Substitutions in a minibinder against adenosine deaminase from Enterobacterales

Target sequence: MSFNPDLLKKVELHTHLDSGLSYHFIKKLVPDITPWAFCKKYIAPEKCRDLGDFLGKISPSLDLLQKKDVIADAVEDLFIQLKKDNVVYVEIRFAPLFHLRLGLSDRDIVETVIEAMRNTSVKYGIEASLILCTLRHFSEDQSLRTAYLVNEYCNYGVVALDLAADEAKYPLNAHLNAFRIVLENGGNVIAHAGEAKGAESVSETIPYGFQDASRRPGSESPGA

Starting binder: MEFKIIPIYDDGRRRVYYAFPLSPASLEEFKSRSEEQRERILRVARKYAIPVTEEELEEYLRR

Folding the sequences together gives this model.
Amino acid sequence: MSFNPDLLKKVELHTHLDSGLSYHFIKKLVPDITPWAFCKKYIAPEKCRDLGDFLGKISPSLDLLQKKDVIADAVEDLFIQLKKDNVVYVEIRFAPLFHLRLGLSDRDIVETVIEAMRNTSVKYGIEASLILCTLRHFSEDQSLRTAYLVNEYCNYGVVALDLAADEAKYPLNAHLNAFRIVLENGGNVIAHAGEAKGAESVSETIPYGFQDASRRPGSESPGA
Amino acid sequence: MEFKIIPIYDDGRRRVYYAFPLSPASLEEFKSRSEEQRERILRVARKYAIPVTEEELEEYLRR
């Protein structure tokens, strides 16, 4: 029996919409960009040191992703890359509140991504779900806005609320009400307590119901 | 690349597994999910997983 690992279909559960834009996609928006400038400006390193480093790495991409048509095209760019990588199921995550600078509402952004994902899922044969992110430096109100979007679109492919960029400087307490309203609606919450922050960050996650909805068996590498 | 290994057959003589690759980040995400969501992911993954024998899997993991 022949076993070829390169033919294995993949599942991707940690894919950010706005941190992996291809050169082909960027060149359509910035026609004069060279491959060198692209690599310098739009390719993120494998790891980021902290939240500020993470935000700095994605900021150039966010500058481009402020209009519906561009956001929809970015979703397709991601699916093209996923297809080449033999992915058959993806969970795409993004922070809706990063895409409001040119007048789109938070609902406009989420609906645009949902529609683009549905269309590209059919086109490329990749099943997809959506995760909406808040970040450690967001206010309680911003995290609540994101949580309400999760609950509003939970029947349209949104499966979880994510708290990104684990940073001890920004305490978890500001986000607990957002976690609560998602959990009370039967949704999922993901919080990436950093390994460098240790048991304290994991304890904060565990006492607020993560043991009932999702158990963290140990921290991954810190987000940002 | 890492694999999630799911036993699909075991009669005491032979074991067969589904194996599907997860990136390190995806493996940590899978471990952190609720039981309900892990089952949902596995339901999708089983549609595309290639069944492997224990011998095939051990040979691959030695790479």

All structures described here, and every gain, loss or tie, are computational estimates rather than measurements.

1. The starting design, as the running best, received Glu29Ala and Glu56Asn. Glu29, in the binder's first helix, had touched the target's Leu13, hydrogen-bonded to His14 and His192, and formed a salt bridge with Arg93. Glu56, in the third helix, had rested against the target's Phe3. In binding the target, this variant was predicted to be inferior. It could not be placed reliably. Losing the Glu29 carboxylate was the likelier cause, though neither substitution was tested alone.

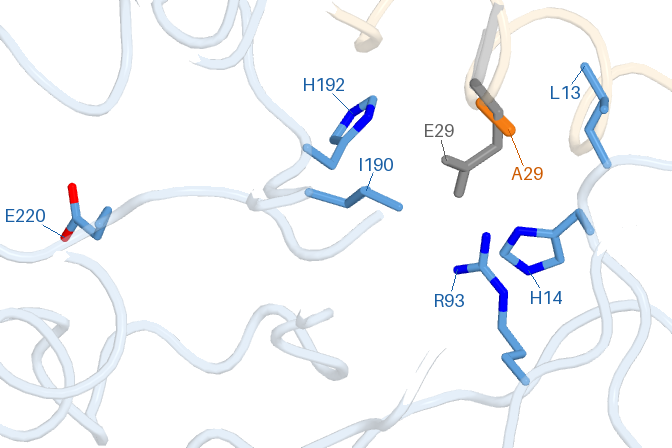
Glu29Ala near the target's Leu13, His14, Arg93 and His192, with the old side chain in gray, the new one in orange and target residues in blue. Dashes in these pictures mark polar contacts in a single prediction; the text counts only contacts that most of the models share.

2. Phe30Leu and Arg33Gln changed the first helix and the following loop. Phe30 had leaned on the target's Leu13, while Arg33 had paired with Glu91 and touched Ile190, close to the like-charged Arg93. The variant was expected to lose affinity. No dependable binding arrangement emerged, perhaps because leucine offers less nonpolar surface and neutral glutamine cannot form a salt bridge.

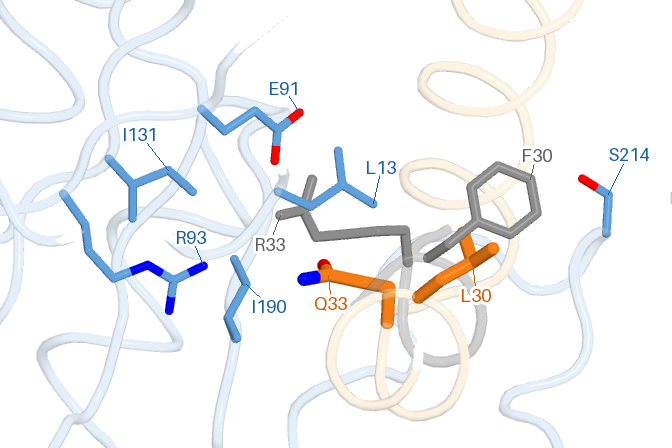
Phe30Leu and Arg33Gln with the target's Leu13, Glu91, Arg93 and Ile190.

3. Lys31Gln and Ser32Ala replaced first-helix residues that had no persistent target contact. Modelled in complex, the variant seemed no different as a binder and was set aside. Gln31 only grazed the target's Asp212, and Ala32 stayed clear. The binder shifted and its Ser26 lost a hydrogen bond to the target's Glu12, apparently at little net cost.

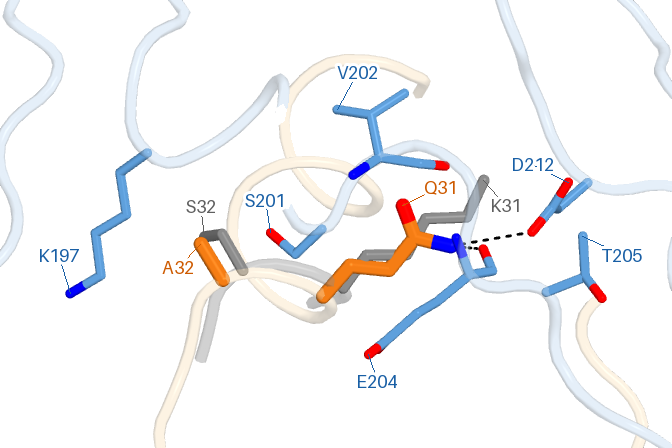
Lys31Gln and Ser32Ala near the target's Val202 and Asp212, with the old binder laid onto the new pose.

4. Ile5Met altered a first-strand residue without lasting contacts, and Glu29Asp shortened the acid that bridged the target's His14, His192 and Arg93. The pair appeared to leave predicted affinity higher, and the variant became the running best. Asp29 kept Leu13, His14 and Arg93 as partners but lost His192, while Met5 made no steady contact. In the shifted complex, the binder's Ser23 gained a hydrogen bond to the target's Glu12, which may have helped. Evidently a shorter acid could serve here.

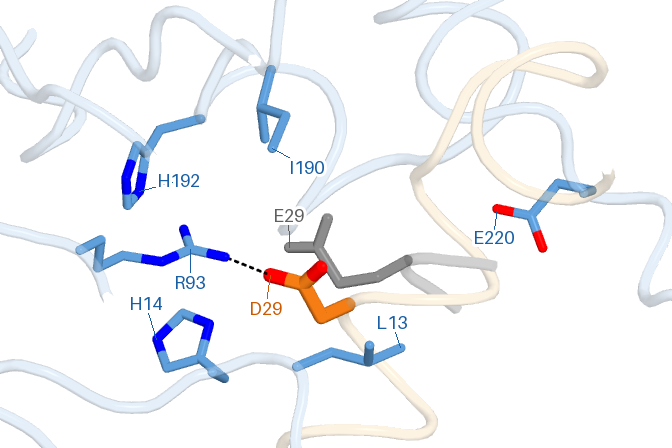
Glu29Asp with the target's Leu13, His14, Arg93 and His192.

5. Pro21Ala was combined with the reversion Asp29Glu. Pro21, in the second strand, had contacted the target's Leu8, Lys9 and Lys10 and made a backbone hydrogen bond with Val11; Asp29 had engaged Leu13, His14 and Arg93. Versus the running best, this variant was predicted to be the stronger binder, and it took over. Ala21 added a backbone hydrogen bond with the target's Lys9, plausibly because alanine has the amide hydrogen that proline lacks. Glu29 regained His192, and the binder's Phe3, Met5 and Ile50 picked up nonpolar contacts. Either substitution could have contributed.

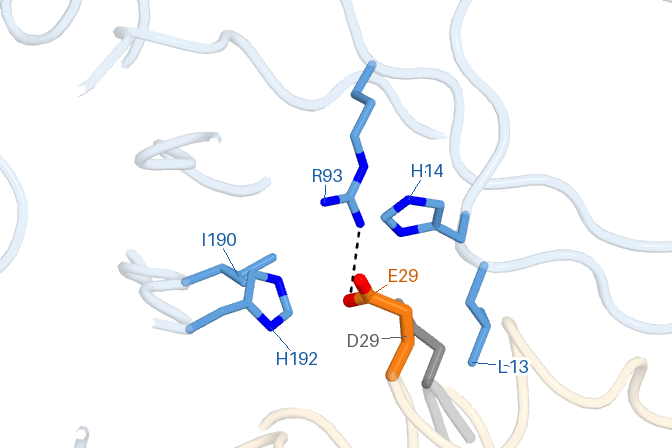
Asp29Glu with the target's His14, Arg93 and His192.

6. Met1Ile, Arg38Asp, Val52Ile and Tyr60Met came together. The binder's Met1 had touched the target's Lys10 and Tyr208, with a backbone hydrogen bond to the latter. Arg38, in the second helix, had paired with Glu200 and touched Val202. Loop residue Val52 and third-helix Tyr60 had both met the target's Phe3, and Tyr60 also Pro5. The combination was computed to bind far more weakly. Ile1 merely brushed Lys10, Asp38 disengaged, and Met60 lost Pro5, although Ile52 kept its contact. Reversing a charge beside Glu200 probably compounded the lost packing.

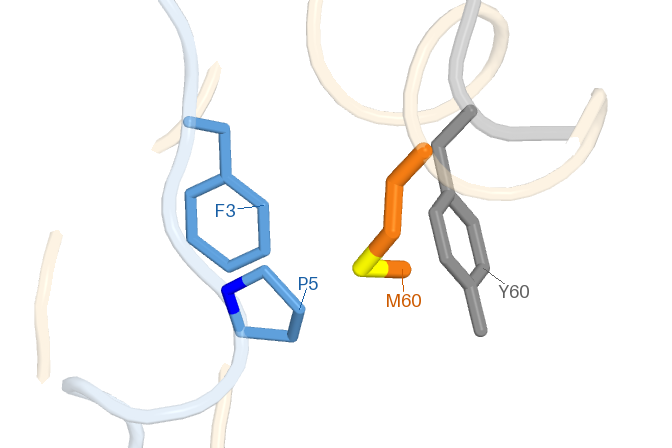
Tyr60Met with the target's Phe3 and Pro5, with the old binder laid onto the new pose.

7. Phe20Val and Leu22Met changed second-strand residues that both lay against the target's Val11. The variant was expected to keep the affinity of the running best, which stayed in place. Both new side chains still reached Val11, suggesting that this patch accepted nonpolar groups of different shapes. Contacts with the target's Ile206 and Tyr208 lapsed elsewhere without evident penalty.

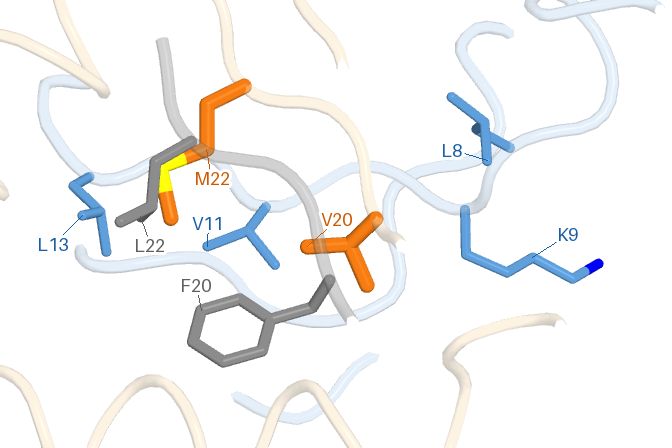
Phe20Val and Leu22Met around the target's Val11 and Leu13.

8. Phe3Lys and Tyr48Asn replaced two aromatic residues. The binder's Phe3, in the N-terminal loop, had nestled among the target's Phe3, Pro5, Leu8, Ile206 and Tyr208. Tyr48, in the second helix, had touched Lys9, Val88 and Glu127, hydrogen-bonding to the last. In the modelled complex, the variant was seemingly a much weaker binder. Lys3 found no stable partner, and Asn48 kept Lys9 and Val88 but lost Glu127. A charge was presumably unsuited to the nonpolar cluster and asparagine too short for Glu127, but their shares could not be separated.

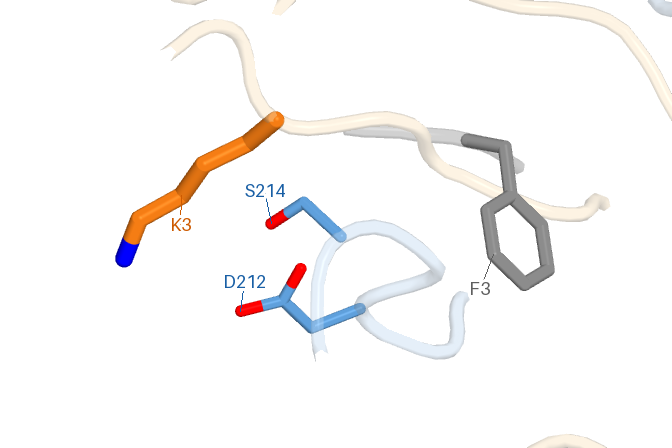
Phe3Lys near the target's Asp212 and Ser214, with the old binder laid onto the new pose.

9. Ala21Gln was paired with Arg33Asn. Ala21 had touched the target's Leu8 and Lys10 and bonded to the backbone of Lys9 and Val11; Arg33 had engaged Glu91 and Ile190. Predicted affinity came out lower, and the variant was dropped. Gln21 preserved the strand pairing and added a hydrogen bond to the Leu8 backbone, whereas Asn33 lost its contacts. As in variant 2, removing the arginine was a plausible cause.

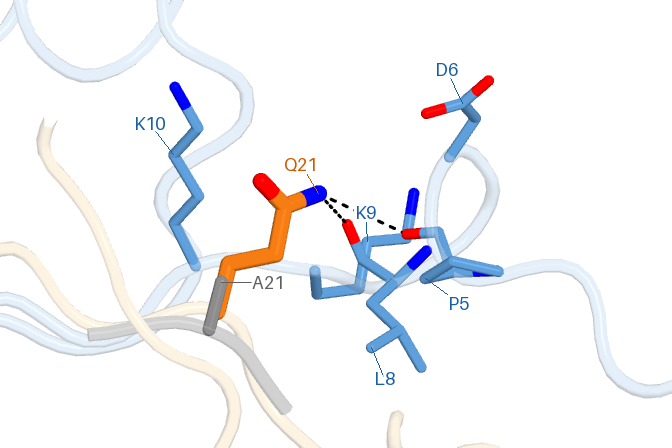
Ala21Gln beside the target's Leu8, Lys9 and Lys10.

10. The substitutions were Phe3Leu, Phe20Val and Ile50Lys. The binder's Phe3 had occupied its nonpolar cluster, Phe20 had touched the target's Val11, and Ile50, in the loop after the second helix, had covered Leu7 and Leu8. Against the running best, the variant was probably the weaker binder in the model. Val20 still met Val11, but neither Leu3 nor Lys50 held a contact. Since Val20 had been tolerated in variant 7, suspicion fell on the other two, especially the charge introduced beside two leucines.

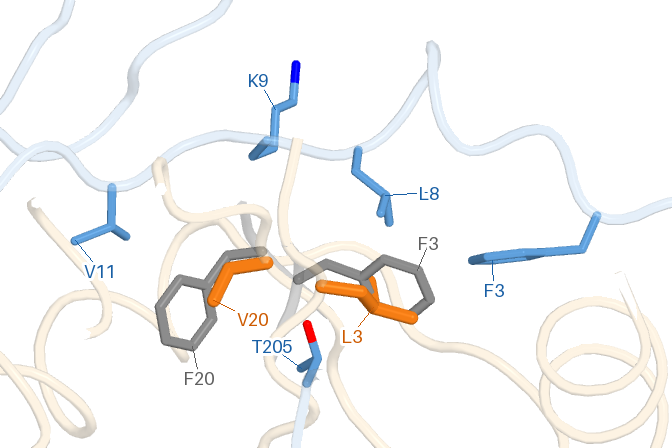
Phe3Leu and Phe20Val with the target's Phe3, Leu8 and Val11, with the old binder laid onto the new pose.

11. Glu28Phe changed a first-helix residue with no steady partner. Arg40Val changed a second-helix residue that had hydrogen-bonded to the target's Tyr89, paired with Glu91 and touched Val159. The two were predicted to make the binder inferior to the running best. Phe28 reached the target's Lys197, but Val40 made no lasting contact. The new aromatic contact apparently could not repay the loss of a long, charged side chain.

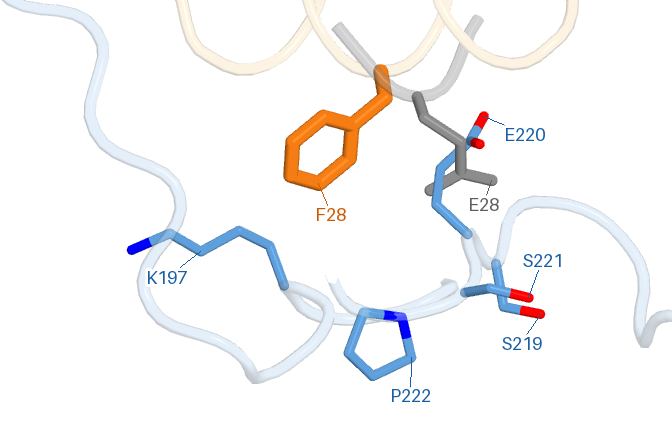
Glu28Phe near the target's Lys197 and Glu220.

12. Phe3Leu was tried with Arg15Gly and Val44Ile. The binder's Phe3 had sat in its cluster, loop residue Arg15 had lacked a steady partner, and second-helix Val44 had touched the target's Tyr89. The variant was expected to gain affinity and became the running best. Leu3 moved to the target's Lys10, Gly15 stayed free, and Ile44 remained on Tyr89. The contacts did not explain the gain, although isoleucine may have fitted the ring better. Phe3 was thus dispensable, which pointed further toward Ile50Lys in variant 10.

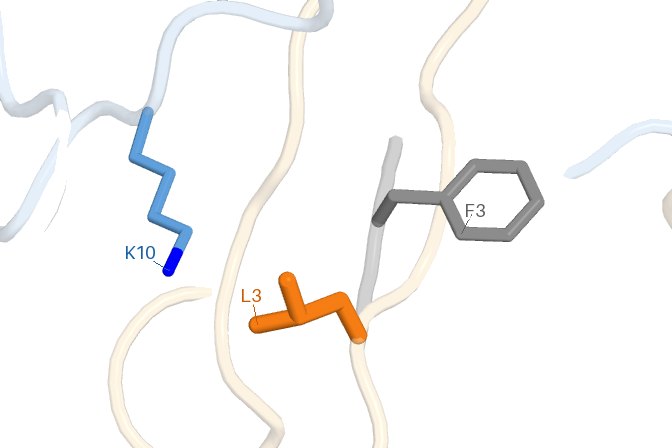
Phe3Leu with the target's Lys10, with the old binder laid onto the new pose.

13. Leu3Trp, Leu22Met, Ala25Glu and Val52Ile were introduced together. Leu3 had touched the target's Lys10, Leu22 its Val11 and Val52 its Phe3, while Ala25, in the first helix, had just skimmed His14. Modelled with the target, the variant was seemingly a stronger binder, and all four were carried forward. Trp3 spread across Lys10, Glu12 and Asp85, Met22 added Leu13, Glu25 hydrogen-bonded to His14, and Ile52 stayed on Phe3. Broader packing and the new polar contact probably helped, though no single substitution could be credited.

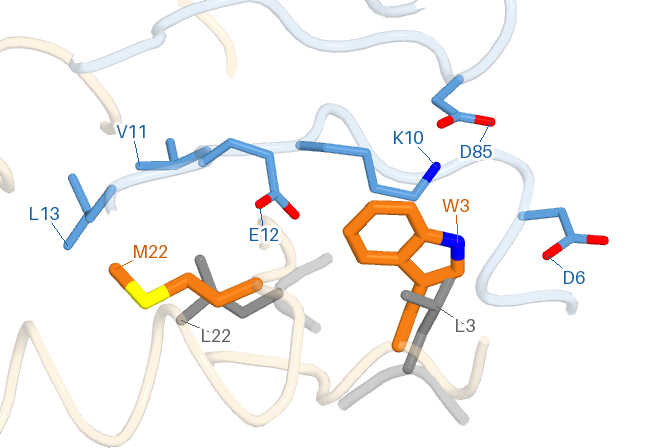
Leu3Trp and Leu22Met with the target's Lys10, Val11, Glu12, Leu13 and Asp85.

14. Ile8Trp and Arg14His changed strand and loop residues without persistent contacts, and Phe20Trp enlarged a ring that lay on the target's Val11. Computed affinity stayed about where it was, and the running best stood. Trp8 reached the target's Gly209, Trp20 kept Val11, and the binder's His14 remained unengaged. Extra bulk seemed to add little here.

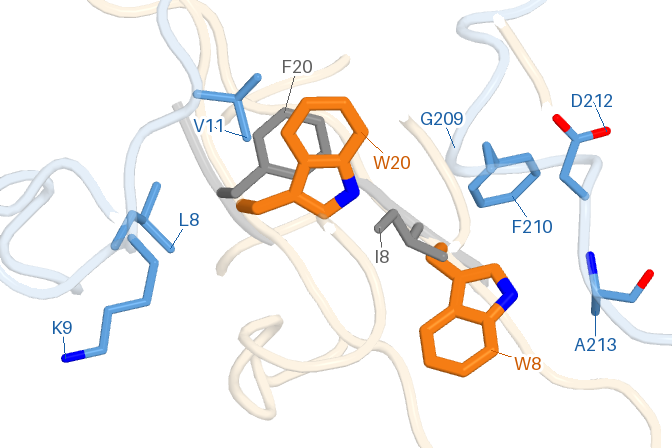
Ile8Trp and Phe20Trp with the target's Val11 and Gly209.

15. Asp10Trp and Arg14Asn changed two loop residues. The binder's Asp10 had sat near the target's like-charged Asp212, while Arg14 had no regular partner. The variant was predicted to be about as good a binder as the running best and was not adopted. Neither new residue held a contact, suggesting that any repulsion from Asp212 had been minor.

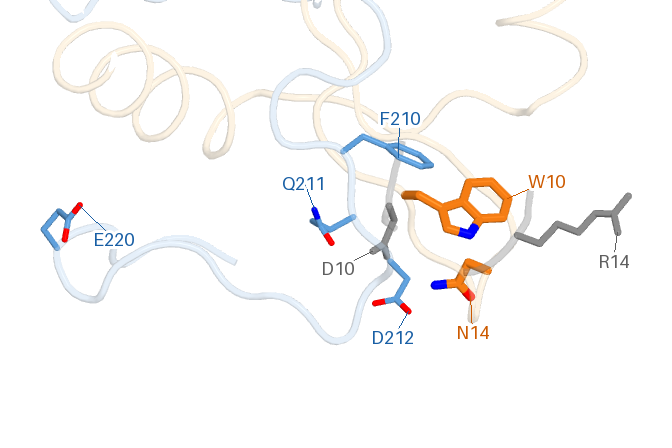
Asp10Trp and Arg14Asn near the target's Gln211 and Asp212.

Variant 13 was the best overall, with a confidently modelled interface, and was predicted to bind far better than the start. It carried Phe3Trp, Ile5Met, Arg15Gly, Pro21Ala, Leu22Met, Ala25Glu, Val44Ile and Val52Ile.

Final binder: MEWKMIPIYDDGRRGVYYAFAMSPESLEEFKSRSEEQRERILRIARKYAIPITEEELEEYLRR

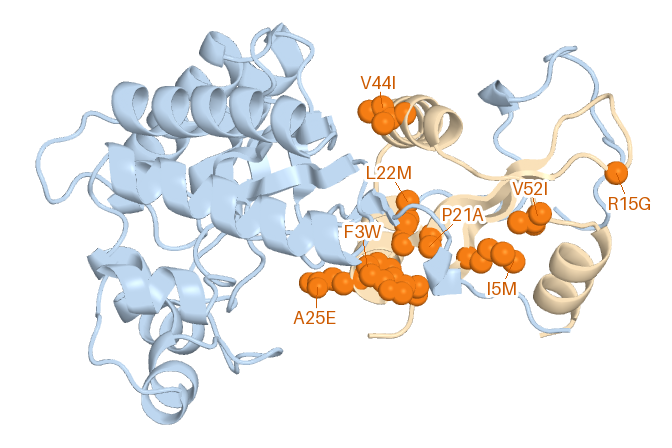
The whole final complex, with the target in pale blue, the binder in pale orange and side chains that differ from the start as orange spheres.

The predictions favored a binder strand paired with the target's Lys9 and Val11, with a backbone amide hydrogen at binder position 21 and nonpolar side chains at 20 and 22. They favored an acid at 29 for the target's His14 and Arg93, possibly helped by Glu25, and arginines at 33 and 40 for its Glu91. Nonpolar support came from the binder's Phe30 on Leu13, Ile44 on Tyr89, Ile50 on Leu8 and Ile52 on the target's Phe3, while Tyr48 reached Glu127. Position 3 accepted several hydrophobic residues, with tryptophan in the best design.

Although substitutions were always tested in groups, the predictions argued against removing the acid at 29, replacing the arginines with neutral residues, reversing the charge at 38, shortening Tyr48 or placing lysine at 3 or 50. Added bulk at 8, 10 and 20 brought no predicted benefit.